# Substitutions in a minibinder against a response regulator receiver protein

The target, a response regulator receiver protein from Nitrososphaerota: MTSVIVADDEHDVVDTLSFLLEQNGINVIGKAYDGEEASELFFLHKPDVILLDLNMPNYDGHYAIEKIKQKDPNAKIIAISAYLDKHFQANQVSAVFSKPYEIAEIVEEIKKIAN

The starting binder, a 77-residue minibinder: MRRNYTPEEIRALREAEKIMLRFEALEVLIEQDGMTPENARELDRIEAAADRVPKPVLEEGKRRLDRFMERVRAAAA

Structure prediction before any mutation:
């Protein structure tokens, strides 16, 4: 069963997204609410994929991408964002989704990149 | 090229995300449990919240939000 970590600063987003992922046969093994926690949990639990909101306050998703890729260049990261900065390097992640997204598309991508 | 988004546009996109997630979760619960009083109340709350969401300026986000709103209105009928 594919394992993921969900990282978003909004607790209700993390909880609802986790519920929907689990309904689709994806195992949520960690929940993070900022980029520092996201990077720490990634190395602690070693998920197949991390779903990472880019626009978290303080330690944002860009911080997490840098920390993760620095130690694991093959890490599978799906970035989620309300907007994309023109400086964002999409080649650092496996996929990018804009808000609002549909859960079926996220699930399809997770299963694709995990295998 | 992408343009810079205002804080209000970003908040609208984040709110749309939450509403869409709540609706998708509700669809699962209705399929599992039927239209219980709790599920009916949640549908009413989602419908009311969705009516107040400003459409995002993002072309892709706008299409997704419009489709979501159509599903919510159809479910409320």
């Amino acid at each position: 069963m594919t394992s993921v970590i969900v990282a978003d600063d909004e607790h209700d987003v993390v909880d609802t997204l986790s519920f929907l992922l689990e309904q689709n046969g994806i195992n949520v093994i960690g929940k993070a609410y900022d980029g520092e926690e996201a990077s720490e949990l990634f190395f602690l639990h070693k998920p197949d994929v991390i779903l990472l909101d880019l626009n978290m306050p303080n330690y944002d998703g860009h911080y997490a991408i840098e920390k993760i890729k620095q130690k694991d260049p093959n890490a599978k990261i799906i970035a989620i964002s309300a907007y994309l900065d023109k400086h964002f390097q999409a080649n650092q992640v496996s996929a990018v989704f804009s808000k609002p997204y549909e859960i079926a598309e996220i699930v399809e991508e997770i299963k694709k990149i995990a295998n | 090229m992408r343009r810079n988004y205002t804080p209000e546009e970003i908040r609208a996109l984040r709110e749309a995300e939450k509403i869409m997630l709540r609706f998708e979760a509700l669809e699962v619960l209705i399929e599992q449990d039927g239209m219980t009083p709790e599920n009916a109340r949640e549908l009413d709350r989602i419908e009311a919240a969705a009516d107040r969401v400003p459409k995002p300026v993002l072309e892709e986000g706008k299409r997704r939000l419009d489709r979501f709103m159509e599903r919510v209105r159809a479910a409320a009928a």

The site combines a helical face of the target (V13, T16, L17, F19, L20, Q23), an acidic cluster (D8, D9, E10, D53), and loops bearing A82 and Y83 and the stretch from K99 to E102. The binder lays helix 1 across this surface, while its N-terminal loop reaches target Y83 and its helix 3 sits by target P100 and E102.

All structures and binding outcomes here come from computation rather than experiment. Every substitution is in the binder, and each variant is built on the reference, the best design so far, which changes only when a variant outranks it.

## E17M/Q32L/R67Y

With E17M/Q32L/R67Y, predicted affinity decreases relative to the starting design. In helix 1, binder E17 forms a salt bridge with target K99 and a hydrogen bond to target Y101; methionine packs there but makes neither. Binder Q32 gives up its hydrogen bond to target Q23, and binder R67 its salt bridge with target E102. Any of these polar losses could be responsible.

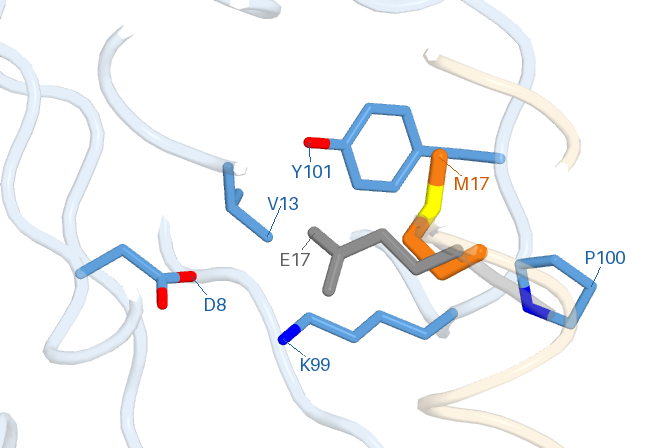
E17M beside target D8, V13, K99, P100 and Y101, with the old side chain gray, the new one orange and target residues blue. Here and below, any dashes link polar atoms that lie close in one sampled model; the discussion ignores those that don't recur across predictions.

## L29Q/L65K

The outcome of L29Q/L65K for target engagement is a predicted loss. Binder L29, in helix 1, packs against target F19, which glutamine only grazes, plausibly a poorer match for an aromatic ring. In helix 3, binder K65 loses leucine's marginal contact with target P100, and neighboring R64 loses its salt bridge with target E105.

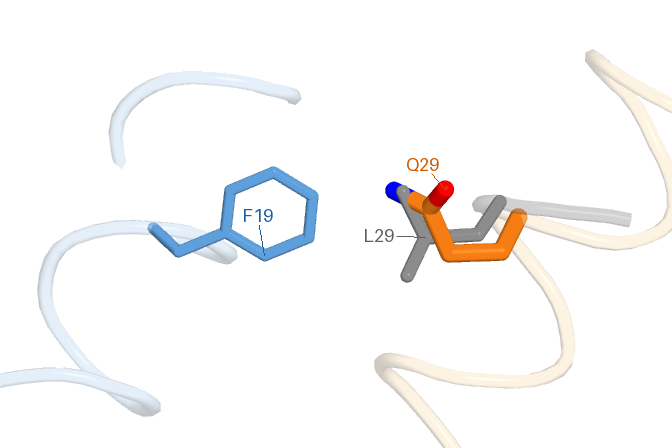
L29Q beside target F19.

## L13A/L58V/F68L

L13A/L58V/F68L improves predicted affinity and becomes the reference. Alanine at binder position 13 still packs against target A82, while the new V58 and L68 in helix 3 make no lasting contact. Smaller side chains may let the helices settle better, but no new contact explains the gain.

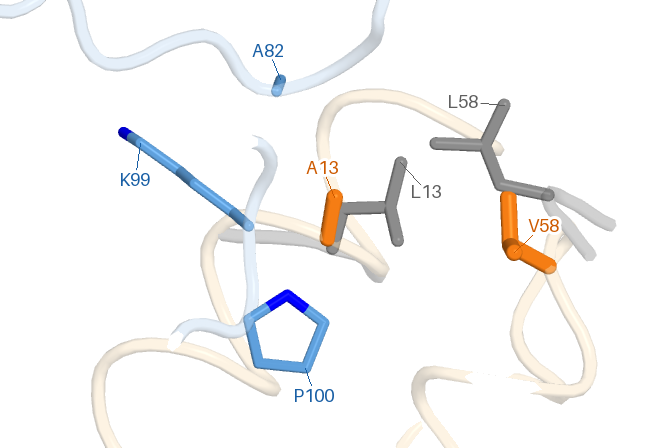
L13A and L58V near target A82, K99 and P100.

## E17W/M20L/L21F

For E17W/M20L/L21F, predicted affinity falls far below the reference. The model cannot place this binder reliably, so its contacts are unreadable. The replaced residues form the middle of helix 1's binding face, with binder M20 on target P100 and binder L21 against target V13, T16, L17 and Y101. The added aromatic rings may simply not fit.

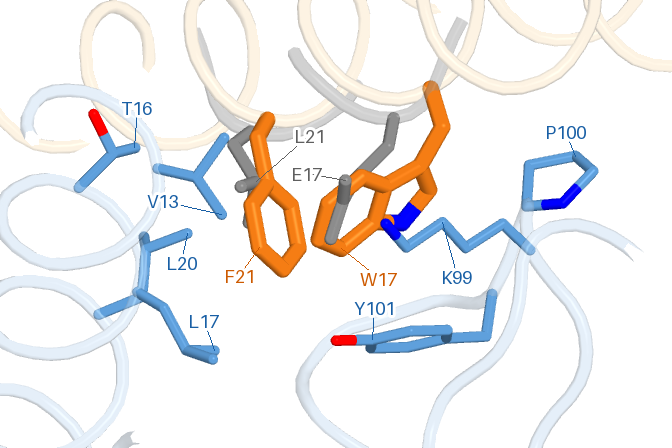
E17W and L21F with target V13, T16, L17, L20, K99, P100 and Y101.

## I19V/E60R/G61A

The outcome of I19V/E60R/G61A is a predicted improvement, and all three substitutions carry forward. Binder position 19 stays off the interface. In helix 3, R60 just reaches target P100 and E102, replacing a negative charge with a positive one near that glutamate, and A61 should favor helix more than glycine does. Binder V57 now packs on target P100, although binder R64 and R67 lose their salt bridges. No single substitution can be credited.

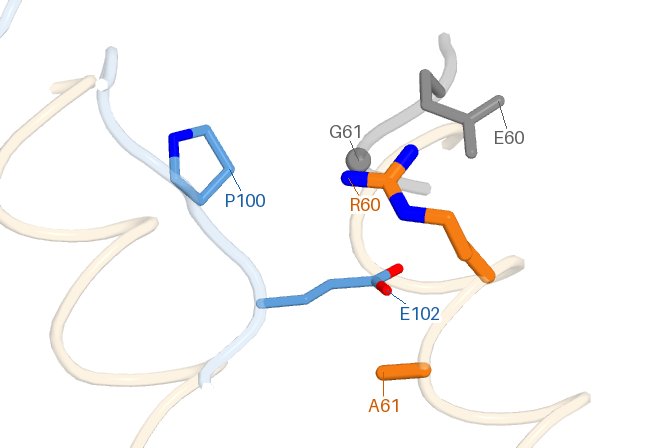
E60R and G61A near target P100 and E102, with the old binder overlaid on the new pose.

## E17Q/K18Q/V58L

E17Q/K18Q/V58L weakens predicted affinity. Binder Q17 hydrogen-bonds to the backbone of target Y101 but cannot form the salt bridge with target K99. Likewise, the bridge from binder K18 to target E10 becomes a neutral hydrogen bond, while binder L58 makes no steady contact. Since glutamine is nearly glutamate's shape, charge seems to matter in this part of helix 1.

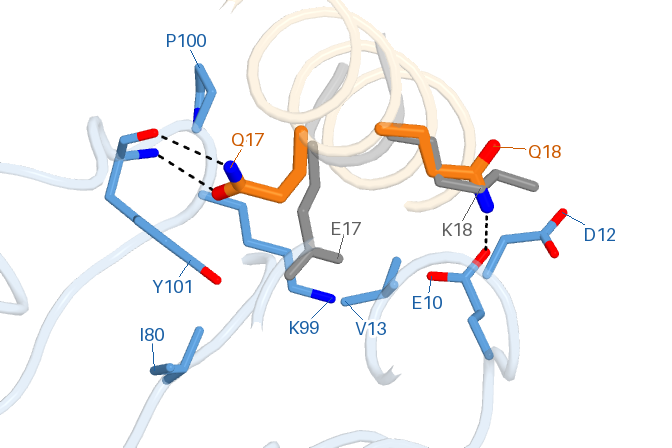
E17Q and K18Q among target E10, D12, V13, I80, K99, P100 and Y101.

## R2L/E9V

With R2L/E9V, predicted affinity roughly matches the reference, which stays in place. Binder R2, in the N-terminal loop, rests on target D85 and H87 in the reference, and leucine lets go of both. Binder position 9 is off the interface either way. The loop contact looks dispensable.

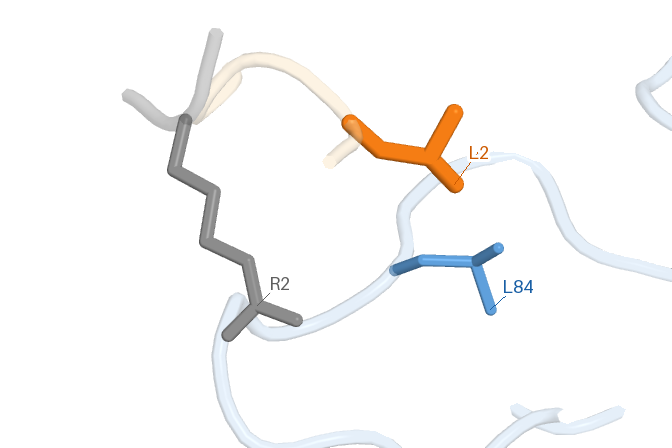
R2L near target L84, with the old binder overlaid on the new pose.

## E17W/Q32L

The outcome of E17W/Q32L is a large predicted loss. Binder W17 packs against target V13, I80 and P100 and hydrogen-bonds to the P100 backbone, but the bridge to target K99 is gone. Its neighbors R14, A16 and L21 each lose packing, as though the ring pushes helix 1 out of position. Binder L32 again forfeits the hydrogen bond to target Q23.

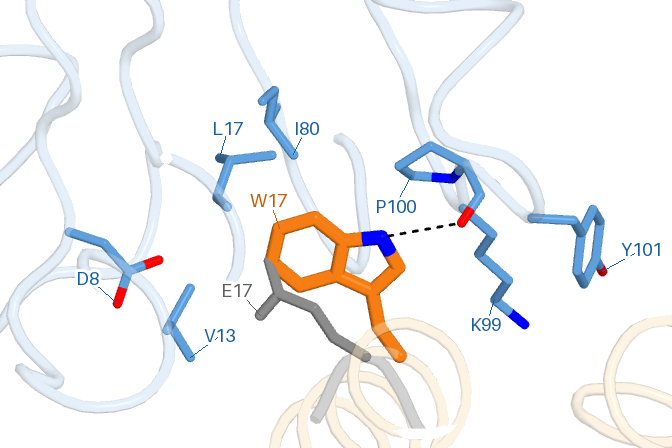
E17W among target D8, V13, L17, I80, K99, P100 and Y101.

## M1F/E9K/I10V

M1F/E9K/I10V leaves predicted affinity about as it is, and is not kept. Binder positions 1 and 9 have no steady contact before or after. At binder position 10, valine packs on target A82 where isoleucine packs on Y83, apparently an even trade.

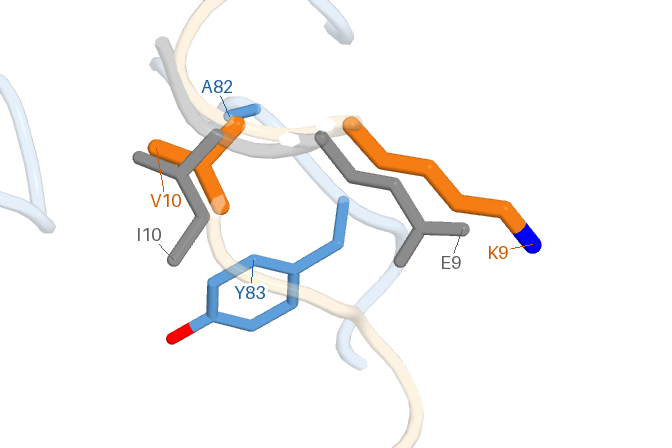
I10V and E9K near target A82 and Y83.

## A13N/M20R

For A13N/M20R, predicted affinity drops sharply. Polar N13 on the binder loses alanine's contact with target A82. Binder R20 keeps methionine's packing on target P100 and adds a hydrogen bond to the backbone of target Y101, yet binder A16 comes off that proline. Polar groups may be costly to bury at these nonpolar contacts.

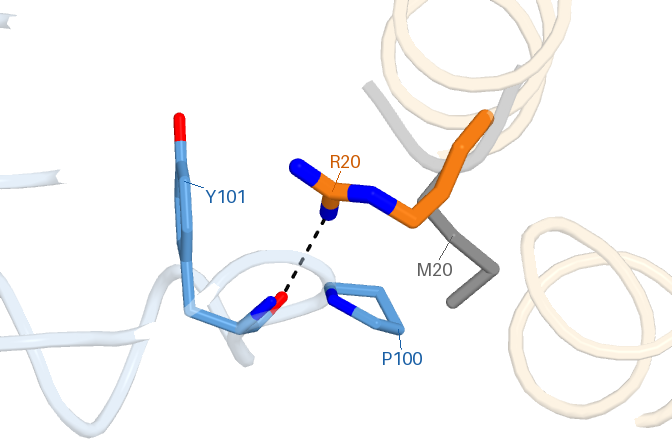
M20R beside target P100 and Y101.

## E24H/L29R

The outcome of E24H/L29R is a predicted loss. Binder E24, in helix 1, packs against target L20 and I103 and accepts a hydrogen bond from the I103 backbone. Histidine preserves only the packing. Binder position 29 just brushes target F19 with either side chain, so the missing hydrogen bond is the likelier cause.

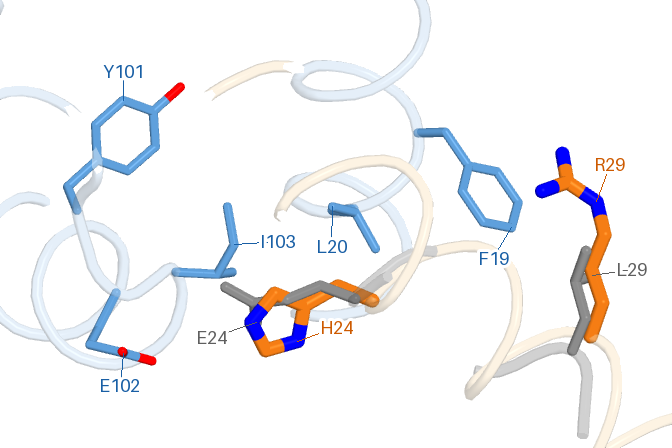
E24H and L29R with target F19, L20, Y101, E102 and I103.

## E17Y/R60W

E17Y/R60W lowers predicted affinity. Binder Y17 retains glutamate's packing and a hydrogen bond to target Y101, but not the salt bridge with target K99. Binder W60 packs on and hydrogen-bonds to target E102, while binder A16 and V57 leave target P100. The new contacts apparently do not repay those losses.

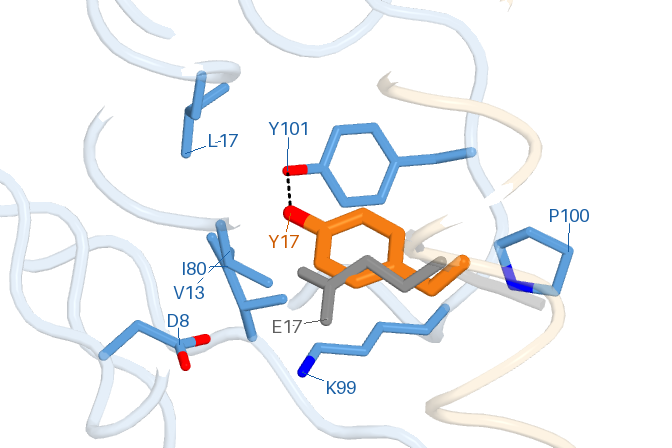
E17Y among target D8, V13, L17, I80, K99, P100 and Y101.

## E17K/R60I

With E17K/R60I, predicted affinity decreases greatly. The charge reversal looks reasonable, because binder E17 lies close to acidic target D8, and lysine does form salt bridges with target D8 and D53. However, it abandons target K99 and Y101, and binder A16 and M20 lose target P100. Binder I60 makes no lasting contact. Pairing with target K99 seems worth more here than pairing with the acids.

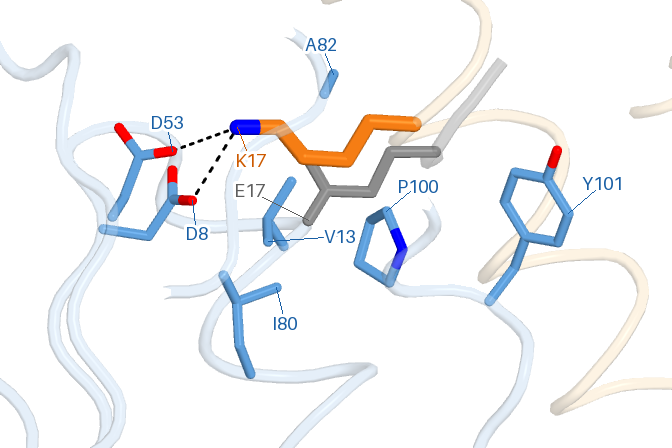
E17K among target D8, V13, D53, I80, A82, P100 and Y101.

## K55E/M69I

The outcome of K55E/M69I is a predicted improvement, making it the new reference. Binder E55, in the loop before helix 3, packs on target P100, which lysine does not steadily reach; binder I69 stays off the interface. Binder M20 and V57 gain packing on target E102, and in this design binder R60 forms a salt bridge with it. A closer fit along this target loop may explain the gain.

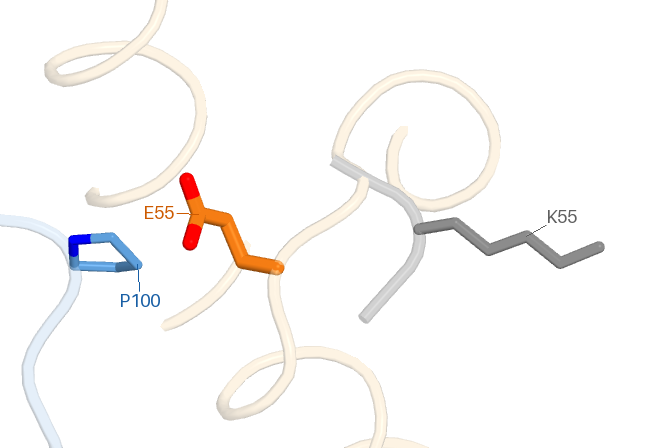
K55E beside target P100, with the old binder overlaid on the new pose.

## A13I/K18M/R60E

A13I/K18M/R60E weakens predicted affinity. Binder I13 reaches target K99 as well as A82, and binder M18 packs along target D12, V13 and T16. The cost is the salt bridges from binder K18 to target E10 and from binder R60 to target E102, along with packing by binder A16 and E55 on target P100. Extra nonpolar contact seems a poor exchange for these pairings.

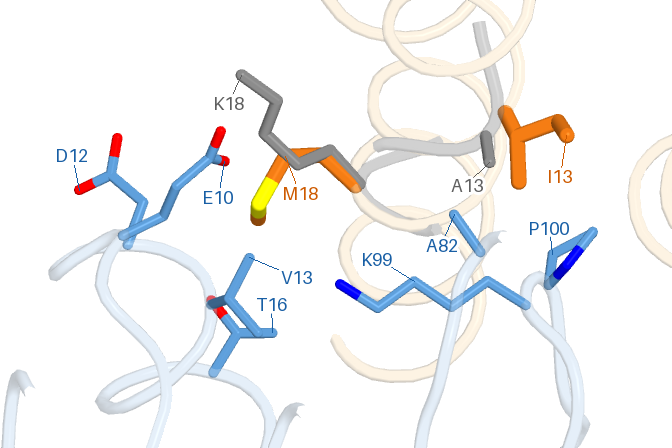
K18M and A13I with target E10, D12, V13, T16, A82, K99 and P100.

## Y5E/A25L

For Y5E/A25L, predicted affinity is about level with the reference, which stands. Binder E5 packs on target Y83 as tyrosine does, and the loop gains backbone hydrogen bonds to target A82 and L84. Binder L25 extends from target F19 to T16, but binder L21 loses target T16 and L17, so the packing is largely redistributed.

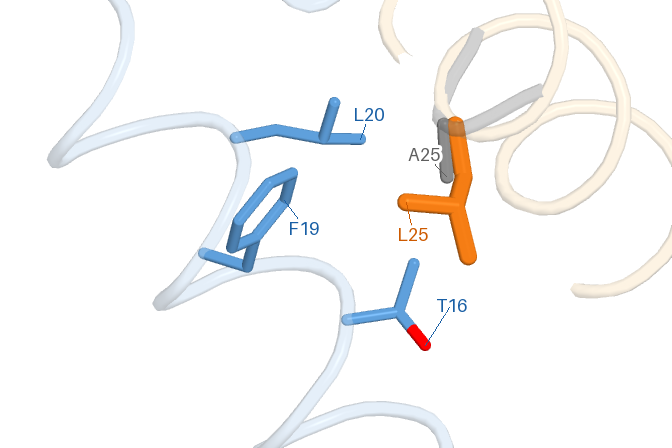
A25L beside target T16, F19 and L20.

## Y5L/K18R

The outcome of Y5L/K18R is essentially no predicted change, and the reference stays. Binder L5 still rests on target Y83, so an aromatic ring seems unnecessary there. Binder R18 keeps the salt bridge with target E10 while dropping lysine's packing on target V13, suggesting that charge matters more than that packing.

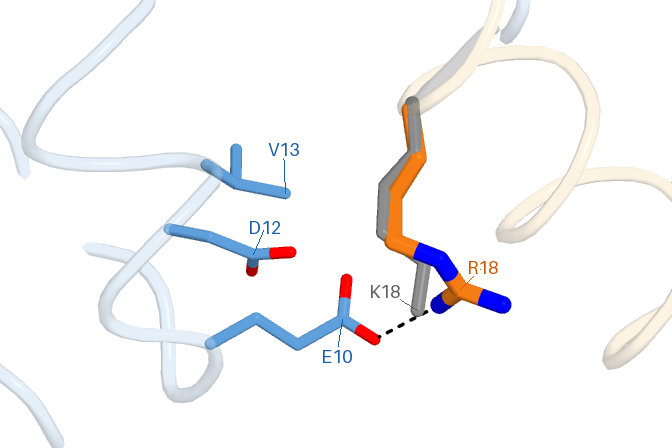
K18R beside target E10, D12 and V13.

## M20W/Q32S

M20W/Q32S reduces predicted affinity. Binder M20 lies across target P100 and E102, whereas tryptophan shifts to target Y101, and binder A16 loses the proline too. Binder S32 is probably too short to reproduce glutamine's hydrogen bond to target Q23. Either substitution could account for the result.

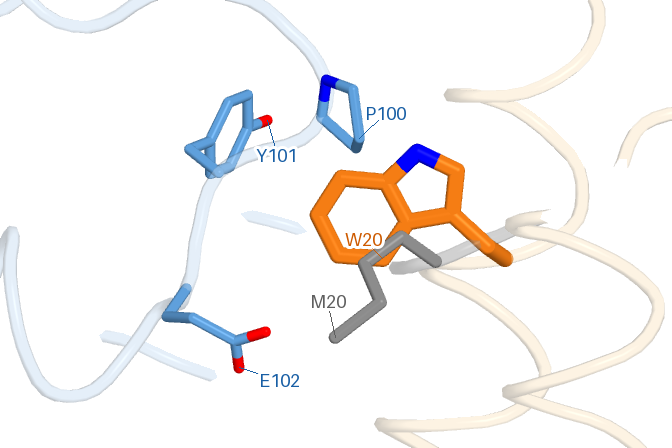
M20W beside target P100, Y101 and E102.

## A13H/E17M/E24D

With A13H/E17M/E24D, predicted affinity decreases relative to the reference. Binder H13 adds a hydrogen bond to the backbone of target A82, but binder M17 again lacks the polar links to target K99 and Y101. Binder D24, a methylene shorter than glutamate, loses both packing and the backbone hydrogen bond at target I103. Reach, as well as charge, appears to count at that position.

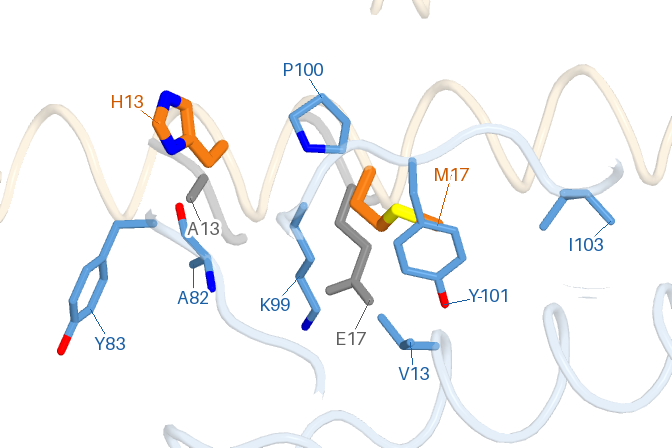
E17M and A13H with target V13, A82, Y83, K99, P100, Y101 and I103.

## The final design

The best design overall carries L13A/I19V/K55E/L58V/E60R/G61A/F68L/M69I. It is predicted to bind far better than the start, with a confidently modelled interface.

Its sequence: MRRNYTPEEIRAAREAEKVMLRFEALEVLIEQDGMTPENARELDRIEAAADRVPEPVVERAKRRLDRLIERVRAAAA

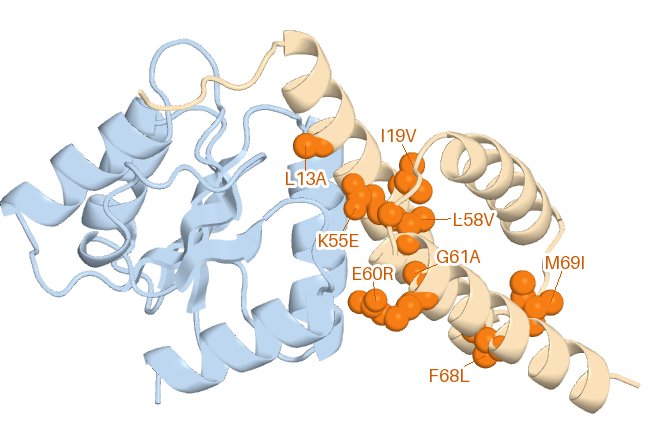
The final complex, with the target pale blue, the binder pale orange and side chains that differ from the start as orange spheres.

## What this target wants from a binder

Because substitutions always came in groups, preferences at single positions remain inferences. The predictions most consistently favor glutamate at binder position 17, pairing with target K99 and hydrogen-bonding to Y101; every variant that replaces it fares worse, and those with tryptophan or lysine far worse. They also favor lysine or arginine at binder 18 for target E10, glutamate at binder 24 for the backbone of target I103, and glutamine at binder 32 for target Q23. Binder R14, never varied, pairs with target D9 and E10.

Between these polar anchors, the favored packing is modest in size: alanine at binder 13 on target A82, leucine at binder 21 against the target's helical face, and binder A16 and M20 on target P100. Binder E55 and V57 cover that same proline, while binder R60 and R64 supply positive charge for target E102. The binder's N-terminal region and position 25 appear tolerant.

The predictions argue against putting aromatic bulk at binder positions 17, 20 and 21, enlarging position 13, or trading salt bridges for nonpolar contact. Many of the losing variants also pull binder A16 or M20 off target P100, so a new contact that disturbs this packing is unlikely to pay.